# Fitting a helical minibinder to a Desulfosarcina response regulator

A surface that mixes exposed hydrocarbon with carboxylates poses an awkward problem: a binder has to cover the greasy parts while leaving the charges either solvated or paired. This site, on a response regulator transcription factor from Desulfosarcina, was such a surface, with aromatic and aliphatic side chains set among acidic residues on helices and adjoining loops.

Target sequence: MKSILIVDDDANAREALRRTLERAGYTVLQACDGNEAIEWFNNHHPDLVIMDLFMPEKEGLETIFDLKREHKDIKIIAISGGWKVGSQNYLEAALELGADDYIAKPFNSETLMTTINKALSASVS

Starting minibinder, 81 residues: SVEERIERFQRRMIEMYREAYEEGTEESLEEFERFFLERFEEVKEAAENEEELEESLEGALTVGRVFMRALRERVRERRRR

The two are predicted to dock like this:
């Protein structure tokens, strides 16, 4: 069974995502910020991380960079809200820092599952 | 518009990051740092009193900070290899 770590400081968004992923058959781990996300890797190795980029403590982009530096095989999907300016560029920056793909908000379950399946089926380089 | 300036700055920053990362030298890191500091201040001043753009400016600052950190690590790796 594949495991997914959700990193998002918005508890409502995190819970909604958890329910969707559990219905799809994934084991779900949760973190409310980048520091907690890094701590999960002390005892666990999720198959994929879903990272919300806008968190107040340890920034999502910084967390992506740190996780990929220490765990080169981890798959990371970045997500962010619809900012007035720059959301697409921010997601593109996530790719440069190590994310494997991204999803812009708003998104539906189909887009989410397609992106996850693609990331999990890609070869580790 | 100010919005277009922010977007253009962000795209230029990503392009500069790619070039600096490929090169991996102290000189390329310094070029990126100079670009970021000068152009970010210009964009920040242009967006002064634009409350709804604050999050976009914070995002750009975050991108620049993490890119500079990534470039510093790249330069260290290049010197060891």

The binder's helix 1 ran from the target's loop residue V85 past N89 to E96. Its helix 3 crossed the target's Y90, A93 and L97 and reached E62, F65 and D66. All structures and changes in binding described here came from computation, not experiment. Each trial made one or more swaps in the parent sequence, meaning the best design up to that point, and was judged against it.

## 1. F67V

The F67V swap ranked far lower than the parent sequence and was dropped. From helix 3, the binder's phenylalanine had spanned the target's A93, E96 and L97, whereas valine reached only L97. Farther away, binder Q10 lost its hydrogen bond to target N89. Valine is hydrophobic too, so the likely problem was that it covered too little of this patch.

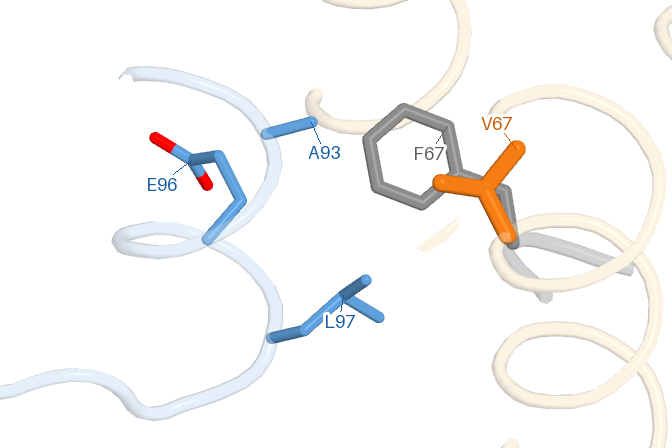
F67V beside target A93, E96 and L97, with the old side chain gray, the new one orange and the target's residues blue. Here and below, any dashes link polar atoms that lie close in one sampled model; only those that persist from model to model count as bonds in the text.

## 2. G59M

Predicted binding was improved by G59M. With no side chain, this helix 3 glycine had only grazed the target's Y90. Methionine extended to target F54, G86 and Y90, probably filling vacant space with a flexible, nonpolar chain well suited to aromatic neighbours. Binder Q10 also moved its hydrogen bond from target N89 to the backbone of G86. The variant became the parent sequence.

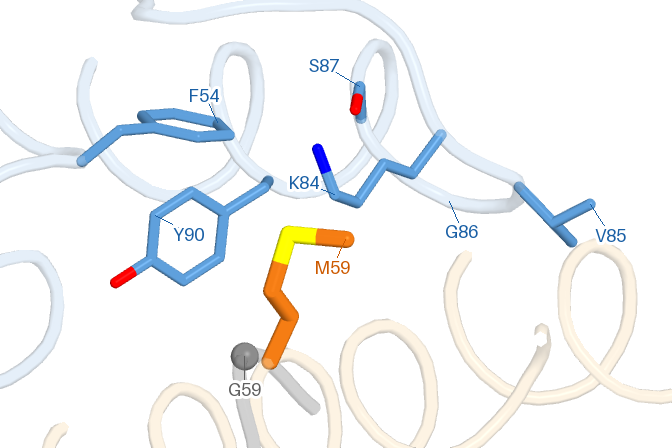
G59M among target F54, Y90 and the stretch from K84 to S87.

## 3. E7Q and E73H

Together, E7Q and E73H left predicted binding essentially unchanged, and neither was kept. In helix 1, glutamine preserved the glutamate's contact with target V85 and the backbone hydrogen bond to N89. In helix 3, histidine stayed against target F65 and also met the target's R69, with no evident benefit.

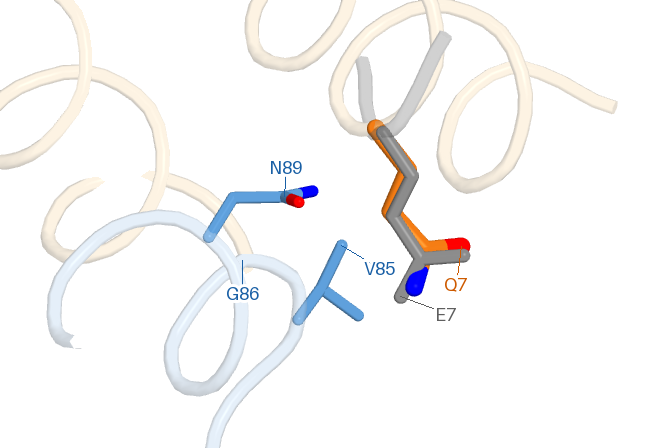
E7Q beside target V85, G86 and N89.

## 4. E3V and V66M

The pair E3V and V66M was predicted to be harmless, but did not displace the parent sequence. Valine near the start of helix 1 touched target V85, as glutamate had. Methionine in helix 3 kept target E62 and L97 while exchanging L61 for F65, which looked like an even trade of nonpolar surface.

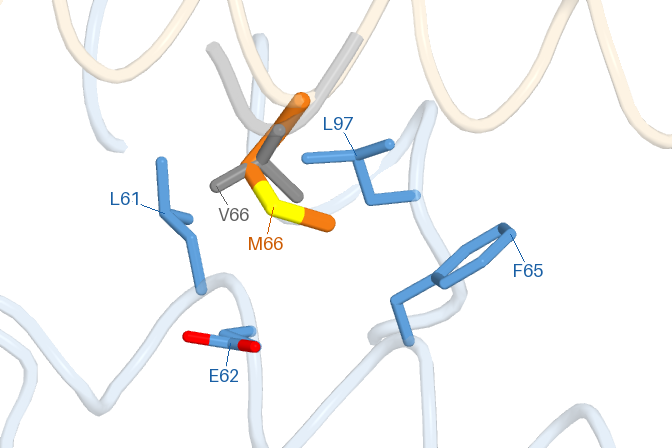
V66M with target L61, E62, F65 and L97.

## 5. I14L and V66A

Combining I14L with V66A reduced predicted binding, and both were discarded. Leucine in helix 1 stayed on target N89 but shifted from E96 to E92 and A93. Alanine hardly reached target L61, E62 and L97, which valine had covered, and binder E7 and Q10 lost hydrogen bonds to the target. Poorer packing at binder position 66 was a plausible cause, although the paired swaps left the blame unresolved.

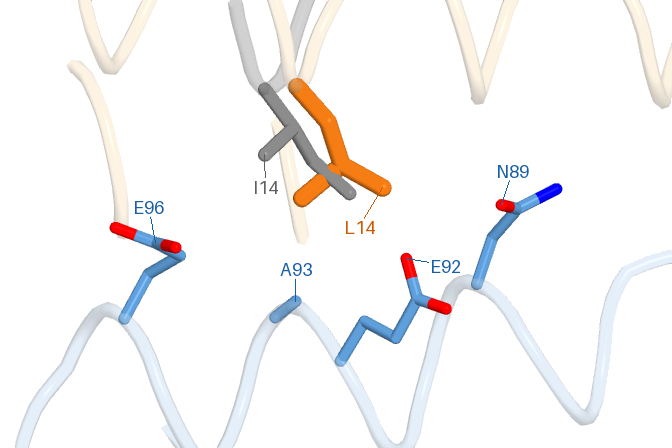
I14L near target N89, E92, A93 and E96.

## 6. R11A

R11A ranked level with the parent sequence, which was retained. This helix 1 arginine had only brushed target N89, and alanine did the same. That so large a charged side chain could go without cost suggested that it contributed little to the interface.

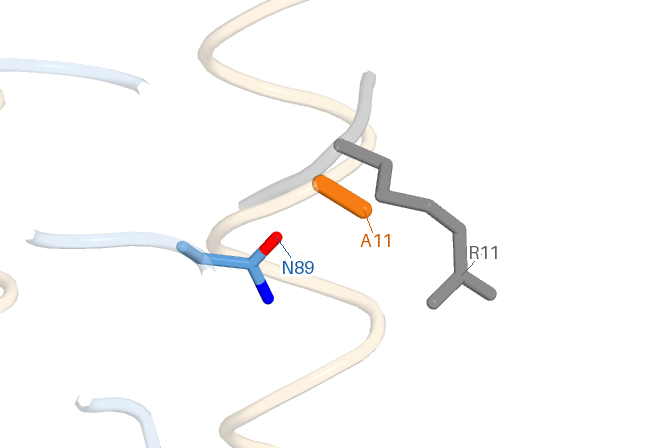
R11A near target N89.

## 7. E3V and I6E

Making E3V alongside I6E was predicted to be harmful, so the parent sequence stood. Binder position 3 still touched target V85, but position 6, also in helix 1, lost its hold on V85 and merely skimmed Y90. The backbone hydrogen bond from binder E7 to target N89 disappeared too. Since E3V had been tolerated in trial 4, suspicion fell on replacing a nonpolar contact with a carboxylate, though I6E was never tested alone.

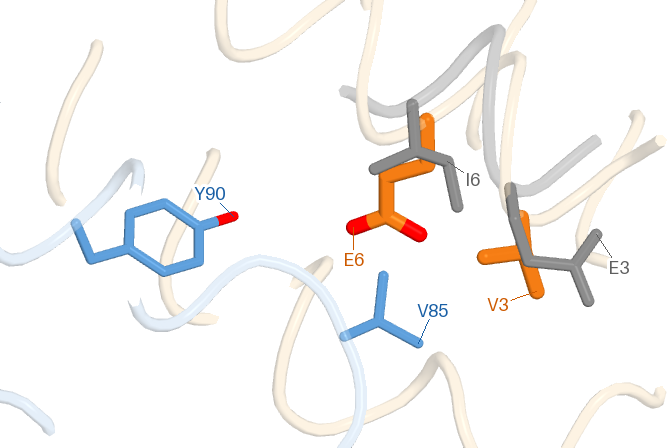
E3V and I6E with target V85 and Y90.

## 8. V63M and R69K

With V63M and R69K, both in helix 3, the design ranked higher and became the parent sequence. Methionine lay against target Y90 and A93, as valine had. Lysine kept the arginine's salt bridges to target E62 and D66, its contact with F65, and its proximity to the target's own positively charged R69.

Nearby, binder T62 gained contact with target E59 and L61, while binder F67 lost touch with target E96. The helix may have seated more snugly, but such similar contacts did not reveal which swap mattered.

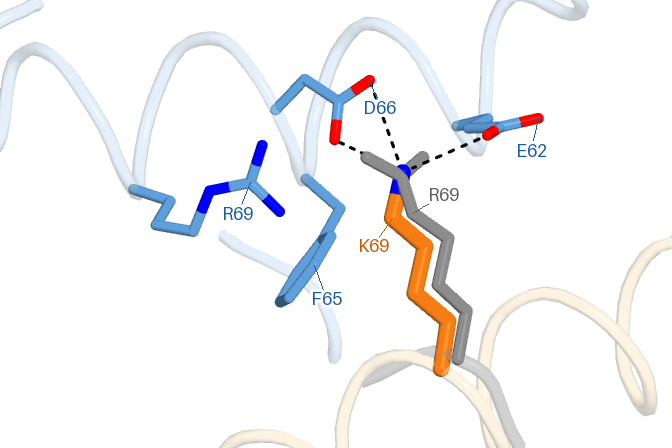
The binder's R69K facing target E62, F65, D66 and R69.

## 9. E3A and E73H

Against the new parent sequence, E3A with E73H made no appreciable difference to predicted binding, and the pair was set aside. Alanine still reached target V85. Histidine remained against target F65 and R69 but gave up the glutamate's salt bridge to the latter, suggesting that this ion pair was dispensable.

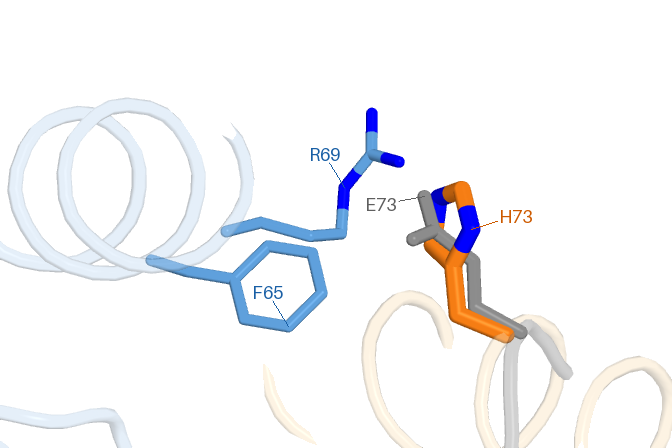
E73H beside target F65 and R69.

## 10. R11K

R11K was predicted to be harmless and was not adopted. Lysine conserved both the positive charge and the glancing approach to target N89, so the target saw much the same surface.

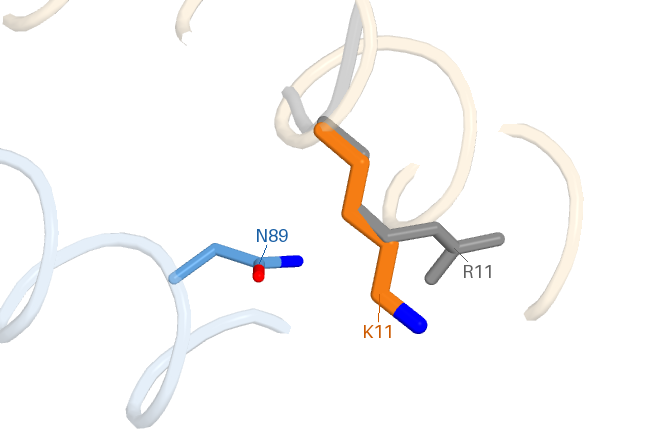
R11K near target N89.

## 11. T62V

Predicted binding was unchanged by T62V, and threonine stayed. Valine, which has a methyl in place of the hydroxyl, met the same target residues from helix 3: E59, L61 and Y90. The hydroxyl therefore seemed unnecessary in this partly polar spot.

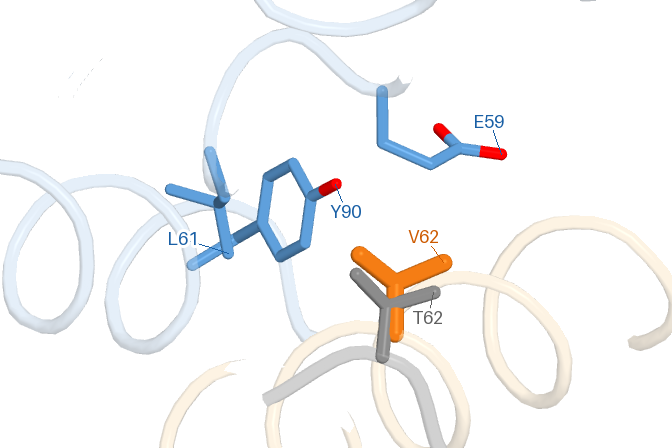
T62V among target E59, L61 and Y90.

## 12. E3A and E7M

The variant carrying E3A and E7M ranked alongside the parent sequence and went no further. Both new residues touched target V85, although binder I6 slipped off it. The hydrogen bond from binder position 7 to target N89 survived, as one would expect of a backbone interaction.

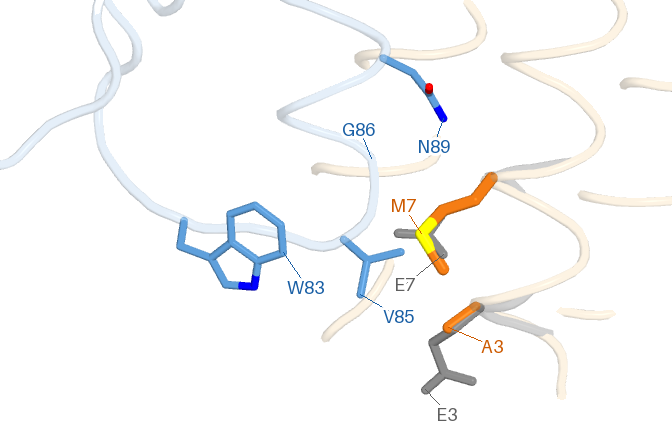
E7M and E3A with target W83, V85, G86 and N89.

## 13. E3D and L53Y

Swapping in E3D and L53Y was predicted to be neutral, and neither was carried forward. The shorter aspartate maintained contact with target V85, whereas tyrosine in helix 3 largely lost the leucine's contact with it. Other binder residues around V85 may have made that loss affordable.

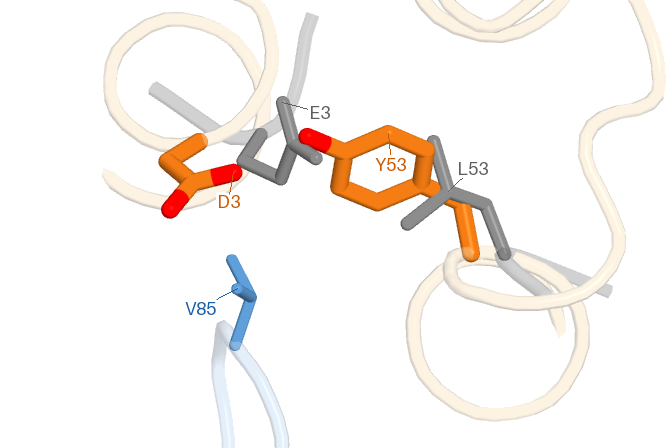
E3D and L53Y around target V85.

## 14. R11M

R11M left predicted binding where it was, and the parent sequence kept its arginine. Methionine scarcely met target N89. Small, charged and long nonpolar side chains had now behaved alike here, consistent with a position at the fringe of the interface.

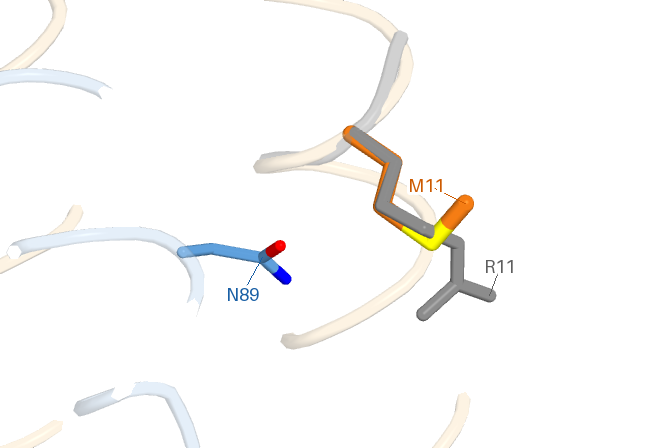
R11M near target N89.

## 15. E3I

On its own, E3I ranked neither higher nor lower, and it was not retained. Isoleucine rested on target V85 just as glutamate had. A greasier partner for valine might seem attractive, but this contact near the binder's terminus was perhaps too exposed to reward one.

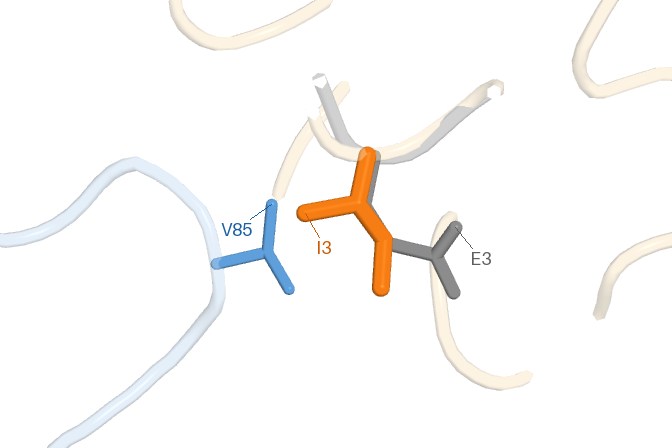
E3I beside target V85.

## 16. I14V

The I14V swap was predicted to be harmless, though isoleucine remained in the parent sequence. The shorter valine drew back from target N89, E92 and E96, and binder M59 lost contact with target S87. Packing against these polar side chains apparently counted for little.

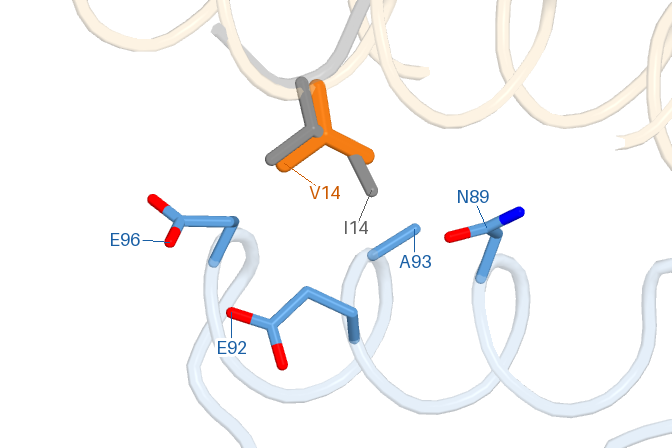
I14V with target N89, E92, A93 and E96.

## 17. T62S

After T62S, predicted binding was about the same, and the parent sequence stood. Serine replaced the threonine's packing against target E59, L61 and Y90 with hydrogen bonds to E59 and Y90. Binder R65 also gained a salt bridge to target E59. The new polar interactions may simply have offset the lost packing and the cost of shedding water.

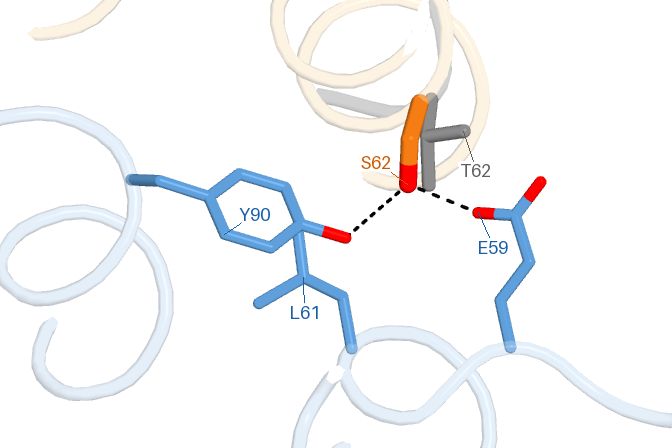
T62S among target E59, L61 and Y90.

## 18. E73Y

E73Y ranked on a par with the parent sequence and was left out. Tyrosine lay against target F65 and R69 without the glutamate's salt bridge. As with histidine, offering a ring to the target's F65 brought no apparent net gain.

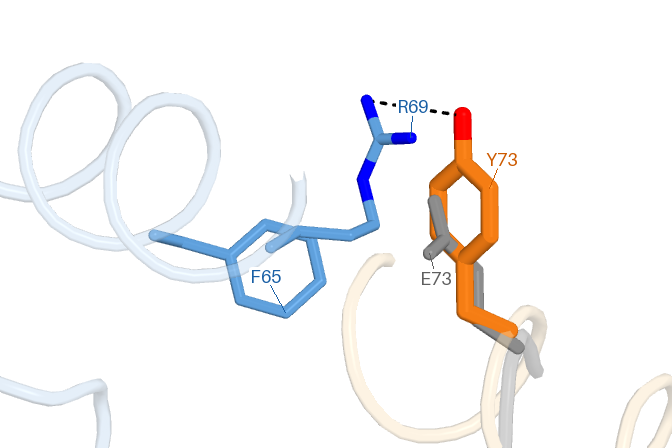
E73Y beside target F65 and R69.

## 19. E7R

Reversing a charge with E7R left predicted binding unchanged, and the swap was not kept. Arginine preserved the contact with target V85 and the backbone hydrogen bond to N89. Glutamine and methionine had done likewise, so backbone placement probably mattered more here than side-chain identity.

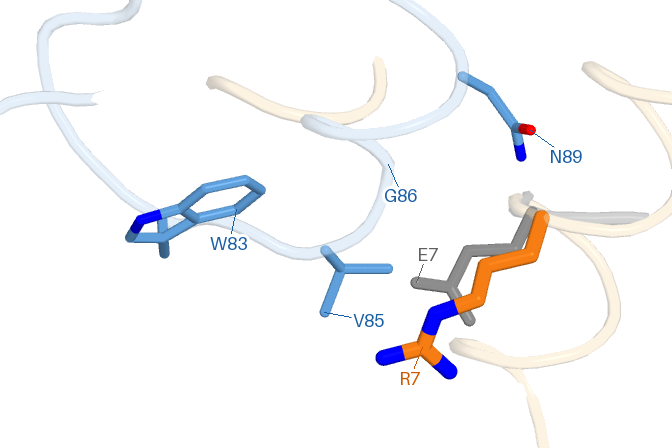
E7R with target W83, V85, G86 and N89.

## What the target wants from a binder

The best design came from trial 8 and carried G59M, V63M and R69K. It ranked higher than the starting design, and its interface was predicted with confidence.

Final sequence: SVEERIERFQRRMIEMYREAYEEGTEESLEEFERFFLERFEEVKEAAENEEELEESLEMALTMGRVFMKALRERVRERRRR

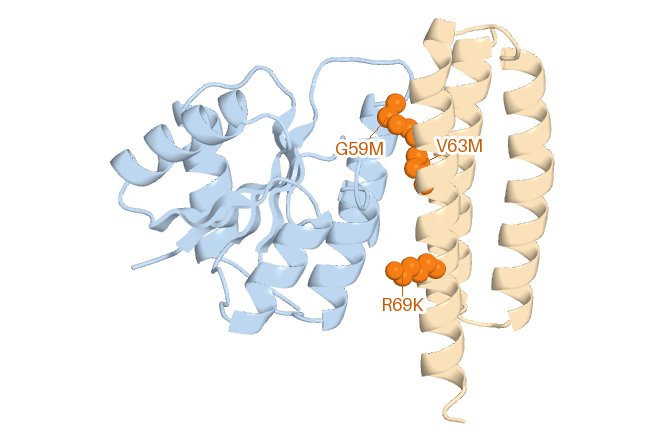
The final complex, with the target pale blue, the binder pale orange and the side chains that differ from the start as orange spheres.

The predictions favored substantial nonpolar side chains along the binder's helix 3. The clearest cases were M59, reaching target F54 and Y90, and F67, covering target A93 and L97. Binder M63, over target Y90 and A93, and binder K69, bridging target E62 and D66, were favored as a pair. Binder position 66 accommodated valine or methionine against target L97.

On helix 1, the favored design kept nonpolar I6 against target V85. It also had hydrogen bonds from binder Q10 and S56 to the target's loop backbone, and salt bridges from binder R18 and R65 to target glutamates, but those positions were never swapped. Binder positions 3, 7, 11, 62 and 73 accepted varied chemistry without predicted gain.

The predictions argued most strongly against shrinking binder F67 to valine. Less directly, because the evidence came from paired swaps, they also argued against alanine at binder position 66 and a carboxylate at position 6. Overall, they favored covering the target's exposed hydrophobic residues with side chains large enough to reach them, while keeping positive charges beside its acids.